# Side-chain edits to a helical minibinder against Contactin-4

A phenylalanine on a β-strand marks the binding site on this Ig-like C2-type domain of human Contactin-4. Leucines, a valine and a methionine share the same face, with acidic residues at its margins. All structures are computed, and every statement about binding rests on a prediction, not a measurement.

Target: PNWIQKINDIHVAMEENVFWECKANGRPKPTYKWLKNGEPLLTRDRIQIEQGTLNITIVNLSDAGMYQCLAENKHGVIFSNAELS

Starting binder, 88 residues: HHSSSSESSAERERREREMIEEYAERFFRVILEMYEERLEEEEEEEGGGEISEETRRRRREIAEAQAEAASEEFKREMERRLEARLRR

Structure prediction before any mutation:
Amino acid sequence: PNWIQKINDIHVAMEENVFWECKANGRPKPTYKWLKNGEPLLTRDRIQIEQGTLNITIVNLSDAGMYQCLAENKHGVIFSNAELS
Amino acid sequence: HHSSSSESSAERERREREMIEEYAERFFRVILEMYEERLEEEEEEEGGGEISEETRRRRREIAEAQAEAASEEFKREMERRLEARLRR
């Protein structure tokens, strides 16, 4: 797959919201995963993940870190990195 | 470890470089697992036992090289950010 839209570093104050979108083309159509600091990131209270989108509401200090969006299909994996600080 | 106490600049840099290594290793493992899963799917589509041992070995070597390359790219991106902070 190839990137149509990557993610970029975000600097945000506590209690603000963060939104990232990554988008890739490819055949078959790619699917997406999100990581934080190299670990799988899953949907939970303040963290909403839907395919290539990630929302974090009411950011706190524990949300700081390196995030990765991965796009994959049977032909390969590509990734995009961004830091939340 | 992340307290606001007066950690020296050298101690902070050492800690951050250790974190970069750990995060890169975690990332390598995730990417490798994704490639290994794809190899298993390919073998099932090709009838499993028809693939030579040499072909299977070469496919594994390629998957490992790809995961290593991805991990090194991630590591370099983290290092660039660290270097930028240190130069401020």
């Amino acid at each position: 797959p190839n990137w149509i839209q990557k993610i970029n570093d975000i600097h945000v104050a506590m209690e603000e919201n963060v939104f990232w979108e990554c988008k890739a083309n490819g055949r078959p159509k790619p699917t997406y995963k999100w990581l934080k600091n190299g670990e799988p990131l899953l949907t939970r209270d303040r963290i909403q993940i839907e395919q290539g989108t990630l929302n974090i509401t009411i950011v706190n200090l524990s949300d700081a870190g390196m995030y990765q969006c991965l796009a994959e299909n049977k032909h390969g994996v590509i990734f995009s990195n961004a830091e939340l600080s | 470890h992340h307290s606001s106490s007066s950690e020296s600049s050298a101690e902070r840099e050492r800690r951050e470089r250790e974190m970069i290594e750990e995060y890169a290793e975690r990332f390598f493992r995730v990417i490798l697992e994704m490639y290994e899963e794809r190899l298993e799917e390919e073998e099932e589509e090709e009838g499993g036992g028809e693939i030579s041992e040499e072909t299977r070995r070469r496919r594994r070597e390629i998957a490992e090289a790809q995961a290593e390359a991805a991990s090194e790219e991630f590591k370099r991106e983290m290092e660039r950010r660290l270097e930028a902070r240190l130069r401020r």

The binder lays two helices across this face. Helix 1 covers target Leu35, Leu70 and the loop from Asn37 to Glu39, while helix 2 runs from target Phe79 toward Met66 and Glu83. Each design is compared with its parent, the best sequence so far.

## 1. Lys75→Arg and Arg81→Trp

These helix 2 edits are predicted to diminish binding sharply. Binder position 75 has no steady target contact with either side chain. Trp81 still packs on target Met66 and Glu83 and hydrogen-bonds to the latter, but cannot reproduce arginine's salt bridge to Asp9. The lost charge pair may contribute, as may lost packing by binder Met34, Ala70 and Phe74.

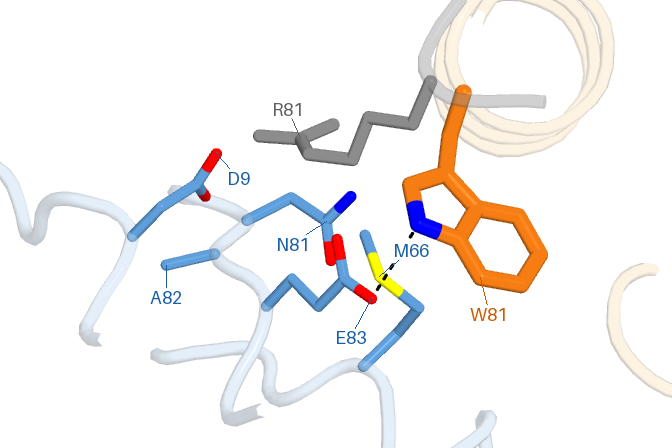
Arg81→Trp near target Asp9, Met66 and Glu83, with the old side chain gray, the new one orange and target residues blue. Dashes in these pictures mark polar contacts in a single prediction; the text goes by what most predictions agree on, which may be fewer bonds.

## 2. Arg26→His and Glu77→Thr

Predicted affinity falls. On helix 1, Arg26 forms a salt bridge with target Glu39 and a hydrogen bond to the Asn37 backbone; the shorter, mostly neutral histidine packs on and hydrogen-bonds to Glu39 alone. On helix 2, Thr77 loses glutamate's hydrogen bond to target Asn81 and only grazes the surface. Either loss of reach could be responsible.

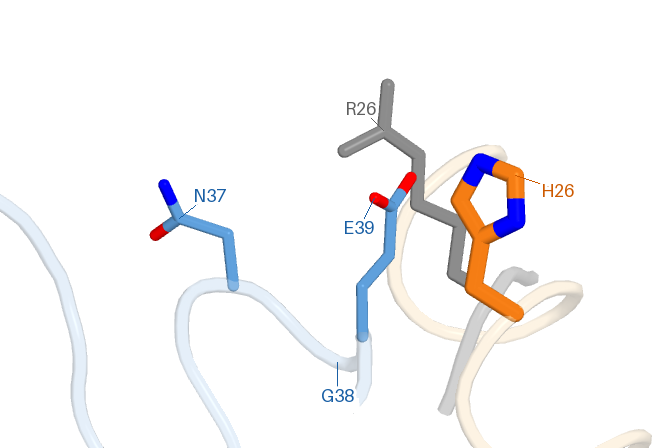
Arg26→His beside target Asn37, Gly38 and Glu39.

## 3. Tyr23→Thr and Phe74→Asn

The pair is predicted to be neutral, and the parent stays. Thr23, on helix 1, packs on target Asn37 as tyrosine does. Asn74, on helix 2, gives up the ring's packing on target Met66 and Gln68 but touches Phe79 and hydrogen-bonds to Asn81. The new contacts may offset the old.

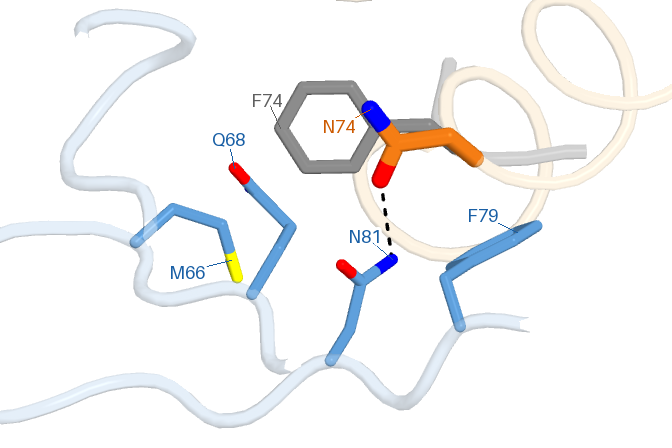
Phe74→Asn among target Met66, Gln68, Phe79 and Asn81.

## 4. Arg26→Asn, Ile51→Val and Glu79→Met

This design scores below the parent. Binder positions 51, in the loop, and 79, on helix 2, stay clear of the target. Asn26 hydrogen-bonds to target Glu39 but loses the salt bridge and the bond to the Asn37 backbone, suggesting that a short neutral amide serves this acidic loop less well.

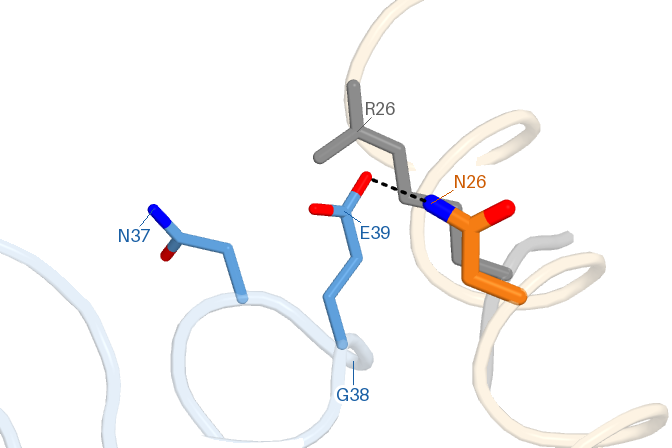
Arg26→Asn beside target Asn37, Gly38 and Glu39.

## 5. Phe27→Trp and Tyr35→Glu

The modelled interface deteriorates severely, and the binder can no longer be placed reliably. Both edits lie on helix 1. In the parent, Phe27 nestles among target Leu35, Gln68, Leu70 and Phe79, and Tyr35 rests on Val77. Tryptophan may be too bulky, or glutamate's charge unwelcome beside valine, but no dependable contacts are available to distinguish these possibilities.

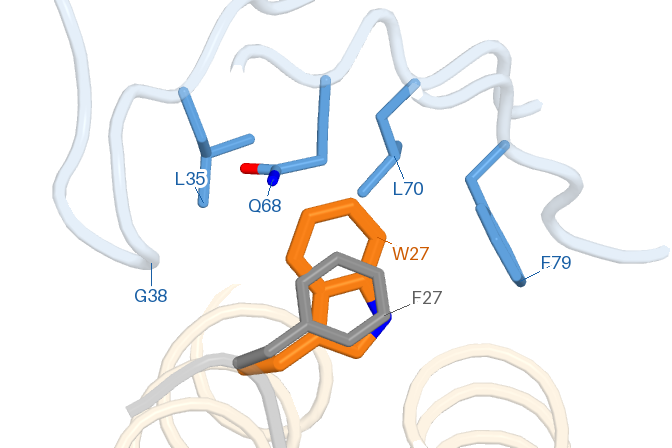
Phe27→Trp with target Leu35, Gln68, Leu70 and Phe79.

## 6. Tyr23→Ile, Ala70→Met and Arg81→Trp

Predicted affinity is essentially unchanged, so the parent is retained. Ile23 keeps the contact with target Asn37. On helix 2, Met70 extends alanine's contact with target Phe79 to Val77 and Ile78, while Trp81 again forfeits the Asp9 salt bridge. Since tryptophan accompanies a large drop in design 1, the added methionine packing may be compensating here.

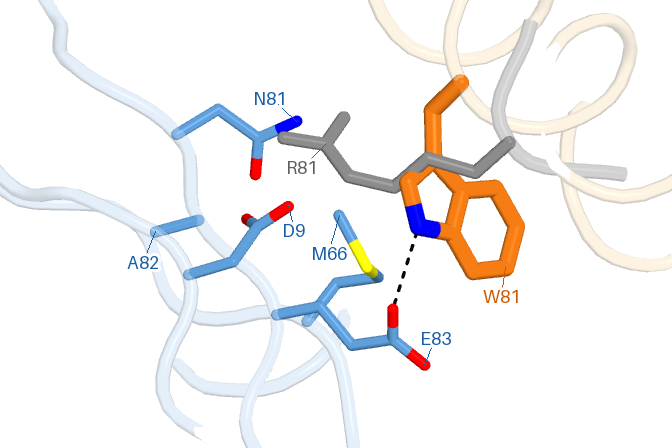
Arg81→Trp near target Asp9, Met66 and Glu83.

## 7. Arg26→Lys and Val30→Leu

These helix 1 edits are predicted to be deleterious. Leu30 packs on target Leu35 just as valine does. Lys26 preserves the salt bridge to target Glu39 but loses the contacts with Gly38 and the Asn37 backbone. Charge alone may not replace arginine's broad guanidinium group, although the larger leucine could also carry a cost.

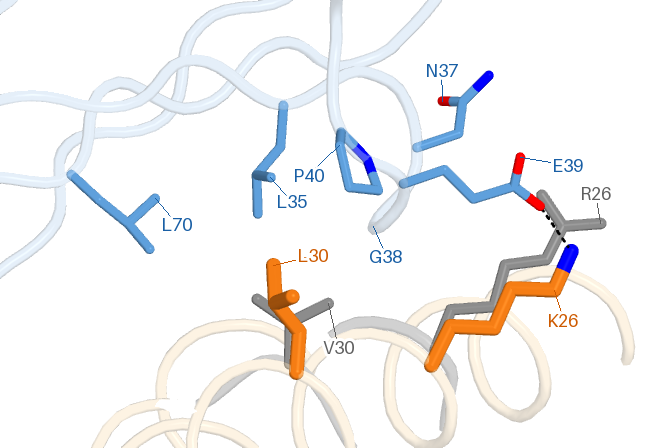
Arg26→Lys and Val30→Leu near target Leu35, Asn37, Gly38 and Glu39.

## 8. Tyr23→Lys and Phe74→Leu

The design scores level with the parent and is not adopted. Lys23 packs on target Asn37, and Leu74 retains phenylalanine's contacts with target Met66, Gln68 and Asn81. Neither binder position appears to require an aromatic ring in this setting.

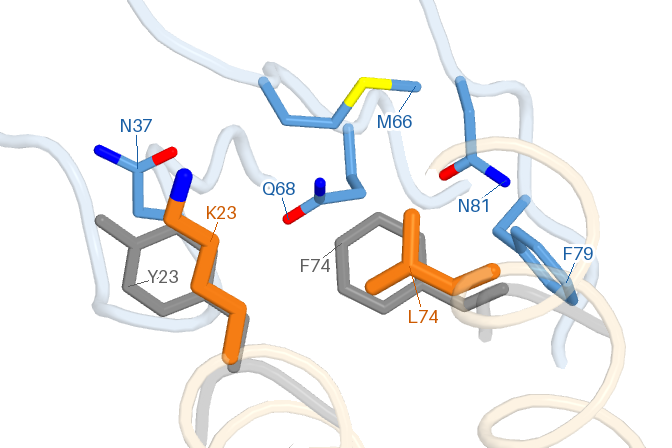
Phe74→Leu and Tyr23→Lys with target Asn37, Met66, Gln68 and Asn81.

## 9. Ser9→Pro, Leu39→Ala and Ala70→Met

This combination is predicted to boost binding and becomes the parent, with all three edits carried forward. Binder positions 9 and 39, on helix 1, make no lasting target contact before or after. Met70 spans target Val77, Ile78 and Phe79, where alanine reaches only Phe79. A flexible nonpolar chain covering this hydrophobic stretch is the likeliest explanation, though its effect is not isolated.

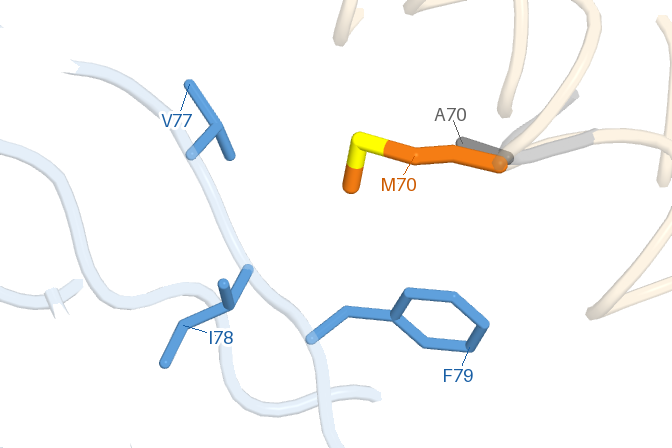
Ala70→Met against target Val77, Ile78 and Phe79.

## 10. Ser3→Pro, Arg12→Tyr and Tyr23→Asp

Against the new parent, predicted affinity falls. Binder positions 3, in the N-terminal loop, and 12, on helix 1, lie away from the interface. Asp23 still touches target Asn37, but its negative charge may be unfavorable near the loop bearing Glu39. Binder Arg85 also loses its salt bridge to target Glu83, a change the local contacts do not explain.

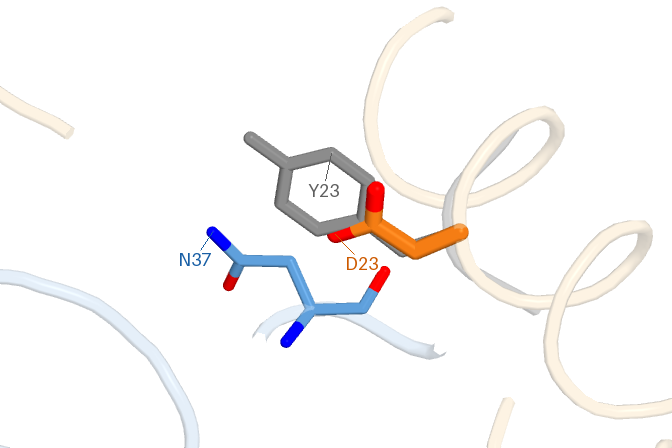
Tyr23→Asp beside target Asn37.

## 11. Met34→Asn and Phe74→Tyr

The design scores far below the parent. On helix 1, Met34 covers target Lys33, Leu70, Glu72 and Val77; the short, polar Asn34 reaches only Lys33, to which it hydrogen-bonds. Neighboring binder residues Ile31 and Tyr35 lose packing too. Tyr74 keeps phenylalanine's contacts and adds a hydrogen bond to target Gln68, so the lost nonpolar cover around position 34 is the more probable cause.

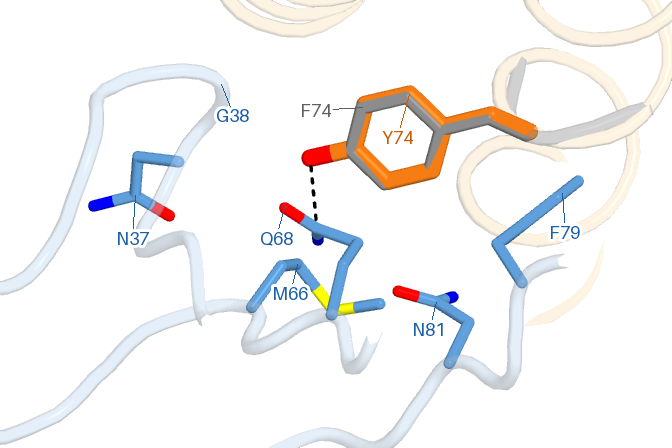
Phe74→Tyr among target Met66, Gln68, Phe79 and Asn81.

## 12. Met70→Phe and Met78→Val

With these helix 2 edits, the modelled interface deteriorates markedly. Phe70 touches target Val77 but not Ile78 or Phe79, suggesting that a rigid ring cannot follow the strand as methionine does. Val78 still meets target Met66, although binder Phe74 no longer does. Valine's weaker preference for helices may add to the cost.

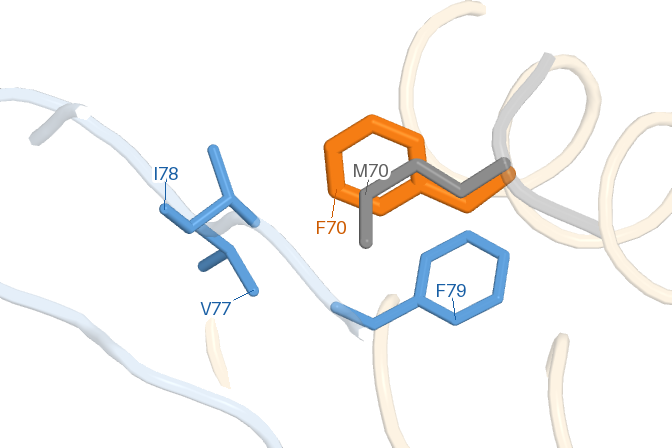
Met70→Phe against target Val77, Ile78 and Phe79.

## 13. Tyr23→Leu and Arg26→Thr

Predicted affinity falls steeply. Leu23 maintains the packing on target Asn37. Thr26 still lies against target Gly38 and Glu39 but makes neither a salt bridge nor a hydrogen bond, and binder Arg85 loses its pairing with target Glu83. Given the earlier tolerance of isoleucine at position 23, removing Arg26 is the likelier source.

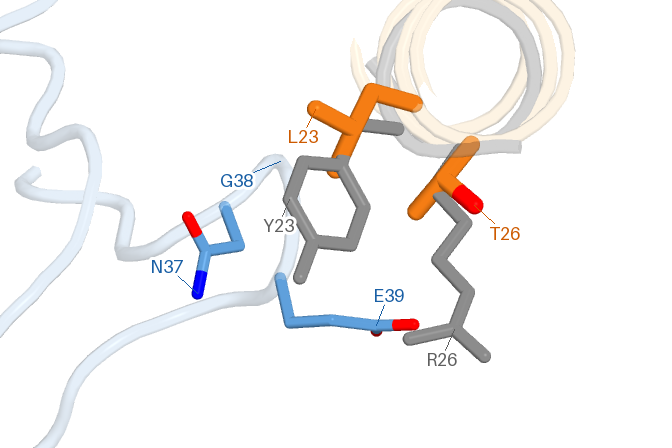
Arg26→Thr and Tyr23→Leu beside target Asn37, Gly38 and Glu39.

## 14. Ser8→Thr, Tyr23→Asp and Arg26→Asn

These edits are predicted to diminish binding. Binder position 8, in the N-terminal loop, remains off the interface. Asp23 packs on target Asn37, and Asn26 replaces the Glu39 salt bridge with a hydrogen bond. Together they make this end of helix 1 more negative, which plausibly suits the acidic loop poorly.

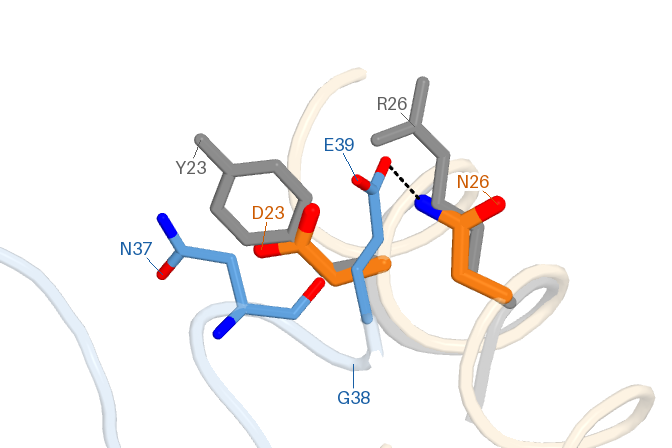
Arg26→Asn and Tyr23→Asp beside target Asn37, Gly38 and Glu39.

## 15. Arg26→Leu, Ile31→Gly and Phe74→Leu

The combination is predicted to be strongly deleterious. Leu26 packs on target Glu39 without pairing its charge. Gly31 removes isoleucine's contact with target Leu70 and may loosen helix 1. Leu74 misses target Met66 here, but that edit is tolerated in design 8, which points toward the other two.

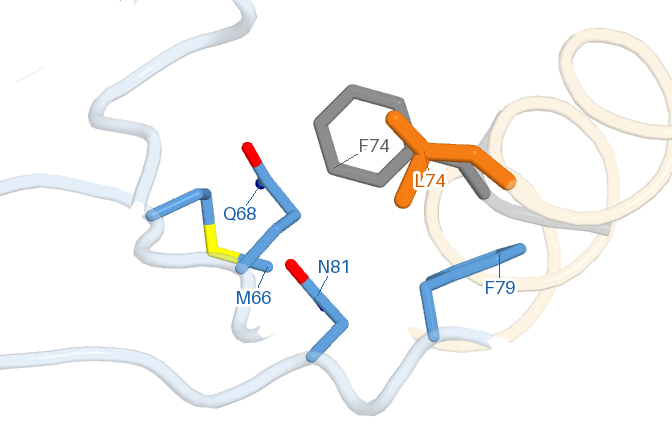
Phe74→Leu among target Met66, Gln68, Phe79 and Asn81.

## 16. Arg38→Gln, Glu73→Tyr and Arg81→Ala

A large fall in predicted affinity follows. On helix 1, Gln38 hydrogen-bonds to target Glu72 and the Asn73 backbone, which arginine only brushes. On helix 2, Tyr73 packs on target Phe79 as glutamate does. Ala81, however, loses arginine's salt bridges to target Asp9 and Glu83 and its packing on Met66, losses that probably outweigh the new bonds.

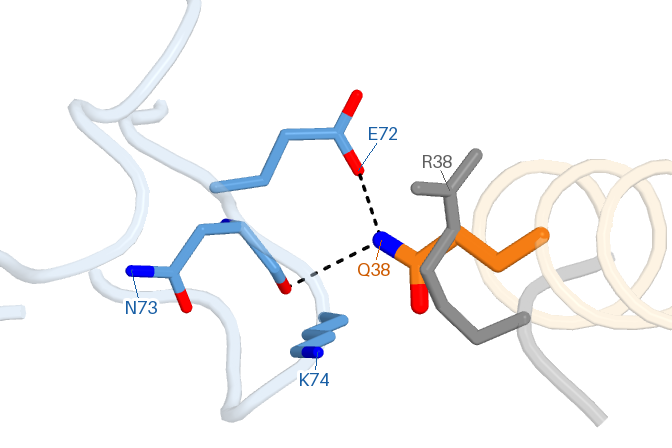
Arg38→Gln near target Glu72, Asn73 and Lys74.

## 17. Tyr35→Asn and Gln66→Glu

This design scores above the parent, and both edits are kept. Asn35, on helix 1, gives up tyrosine's packing and backbone hydrogen bond at target Val77, leaving only slight contact. Binder position 66, on helix 2, does not engage the target in either form. Binder Arg38 gains packing on target Gly76, while Met34 leaves Val77. These changes do not clearly explain the predicted gain.

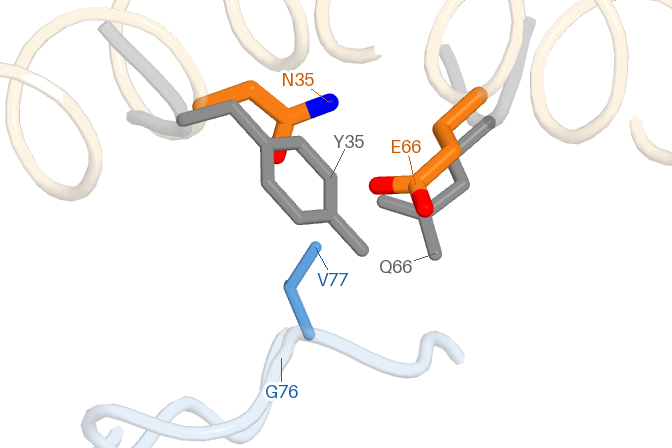
Tyr35→Asn and Gln66→Glu, shown with target Gly76 and Val77.

## Final design and what the target favors

Design 17 is the best overall. It scores far above the start, with a confidently modelled interface, and carries Ser9→Pro, Tyr35→Asn, Leu39→Ala, Gln66→Glu and Ala70→Met.

Final binder: HHSSSSESPAERERREREMIEEYAERFFRVILEMNEERAEEEEEEEGGGEISEETRRRRREIAEAEAEAMSEEFKREMERRLEARLRR

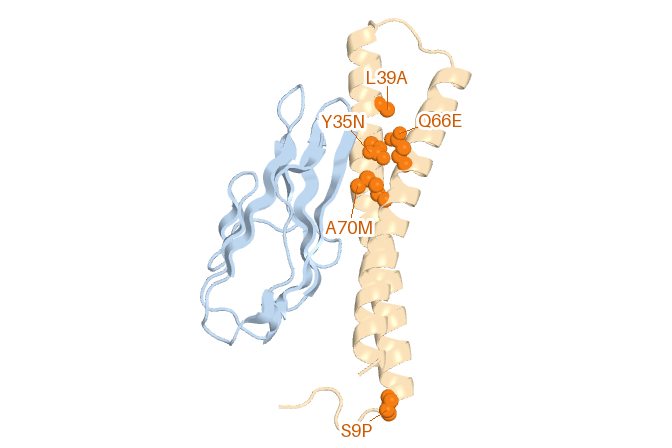
The final complex, with the target pale blue, the binder pale orange and side chains that differ from the start as orange spheres.

The predictions favor a nonpolar center flanked by arginines, although every edit is tested in combination, so individual preferences are inferred. On helix 1, binder Phe27, Val30, Ile31 and Met34 cover the patch around target Leu35 and Leu70. On helix 2, a flexible Met70 lies along target Val77 to Phe79, and Met78 meets target Met66.

At the margins, binder Arg26 pairs with target Glu39, Arg81 with Asp9 and Arg85 with Glu83; in the final model, Arg38 also pairs with Glu72. Every design replacing Arg26 scores lower, even with lysine. Binder positions 23 and 74 accept some smaller side chains, and position 35 needs no ring.

The predictions argue against removing the arginines at binder positions 26 and 81, placing aspartate at 23, or trading the nonpolar reach of 31 and 34 for glycine or a short polar group. They also suggest avoiding a larger ring at 27 and a rigid one at 70.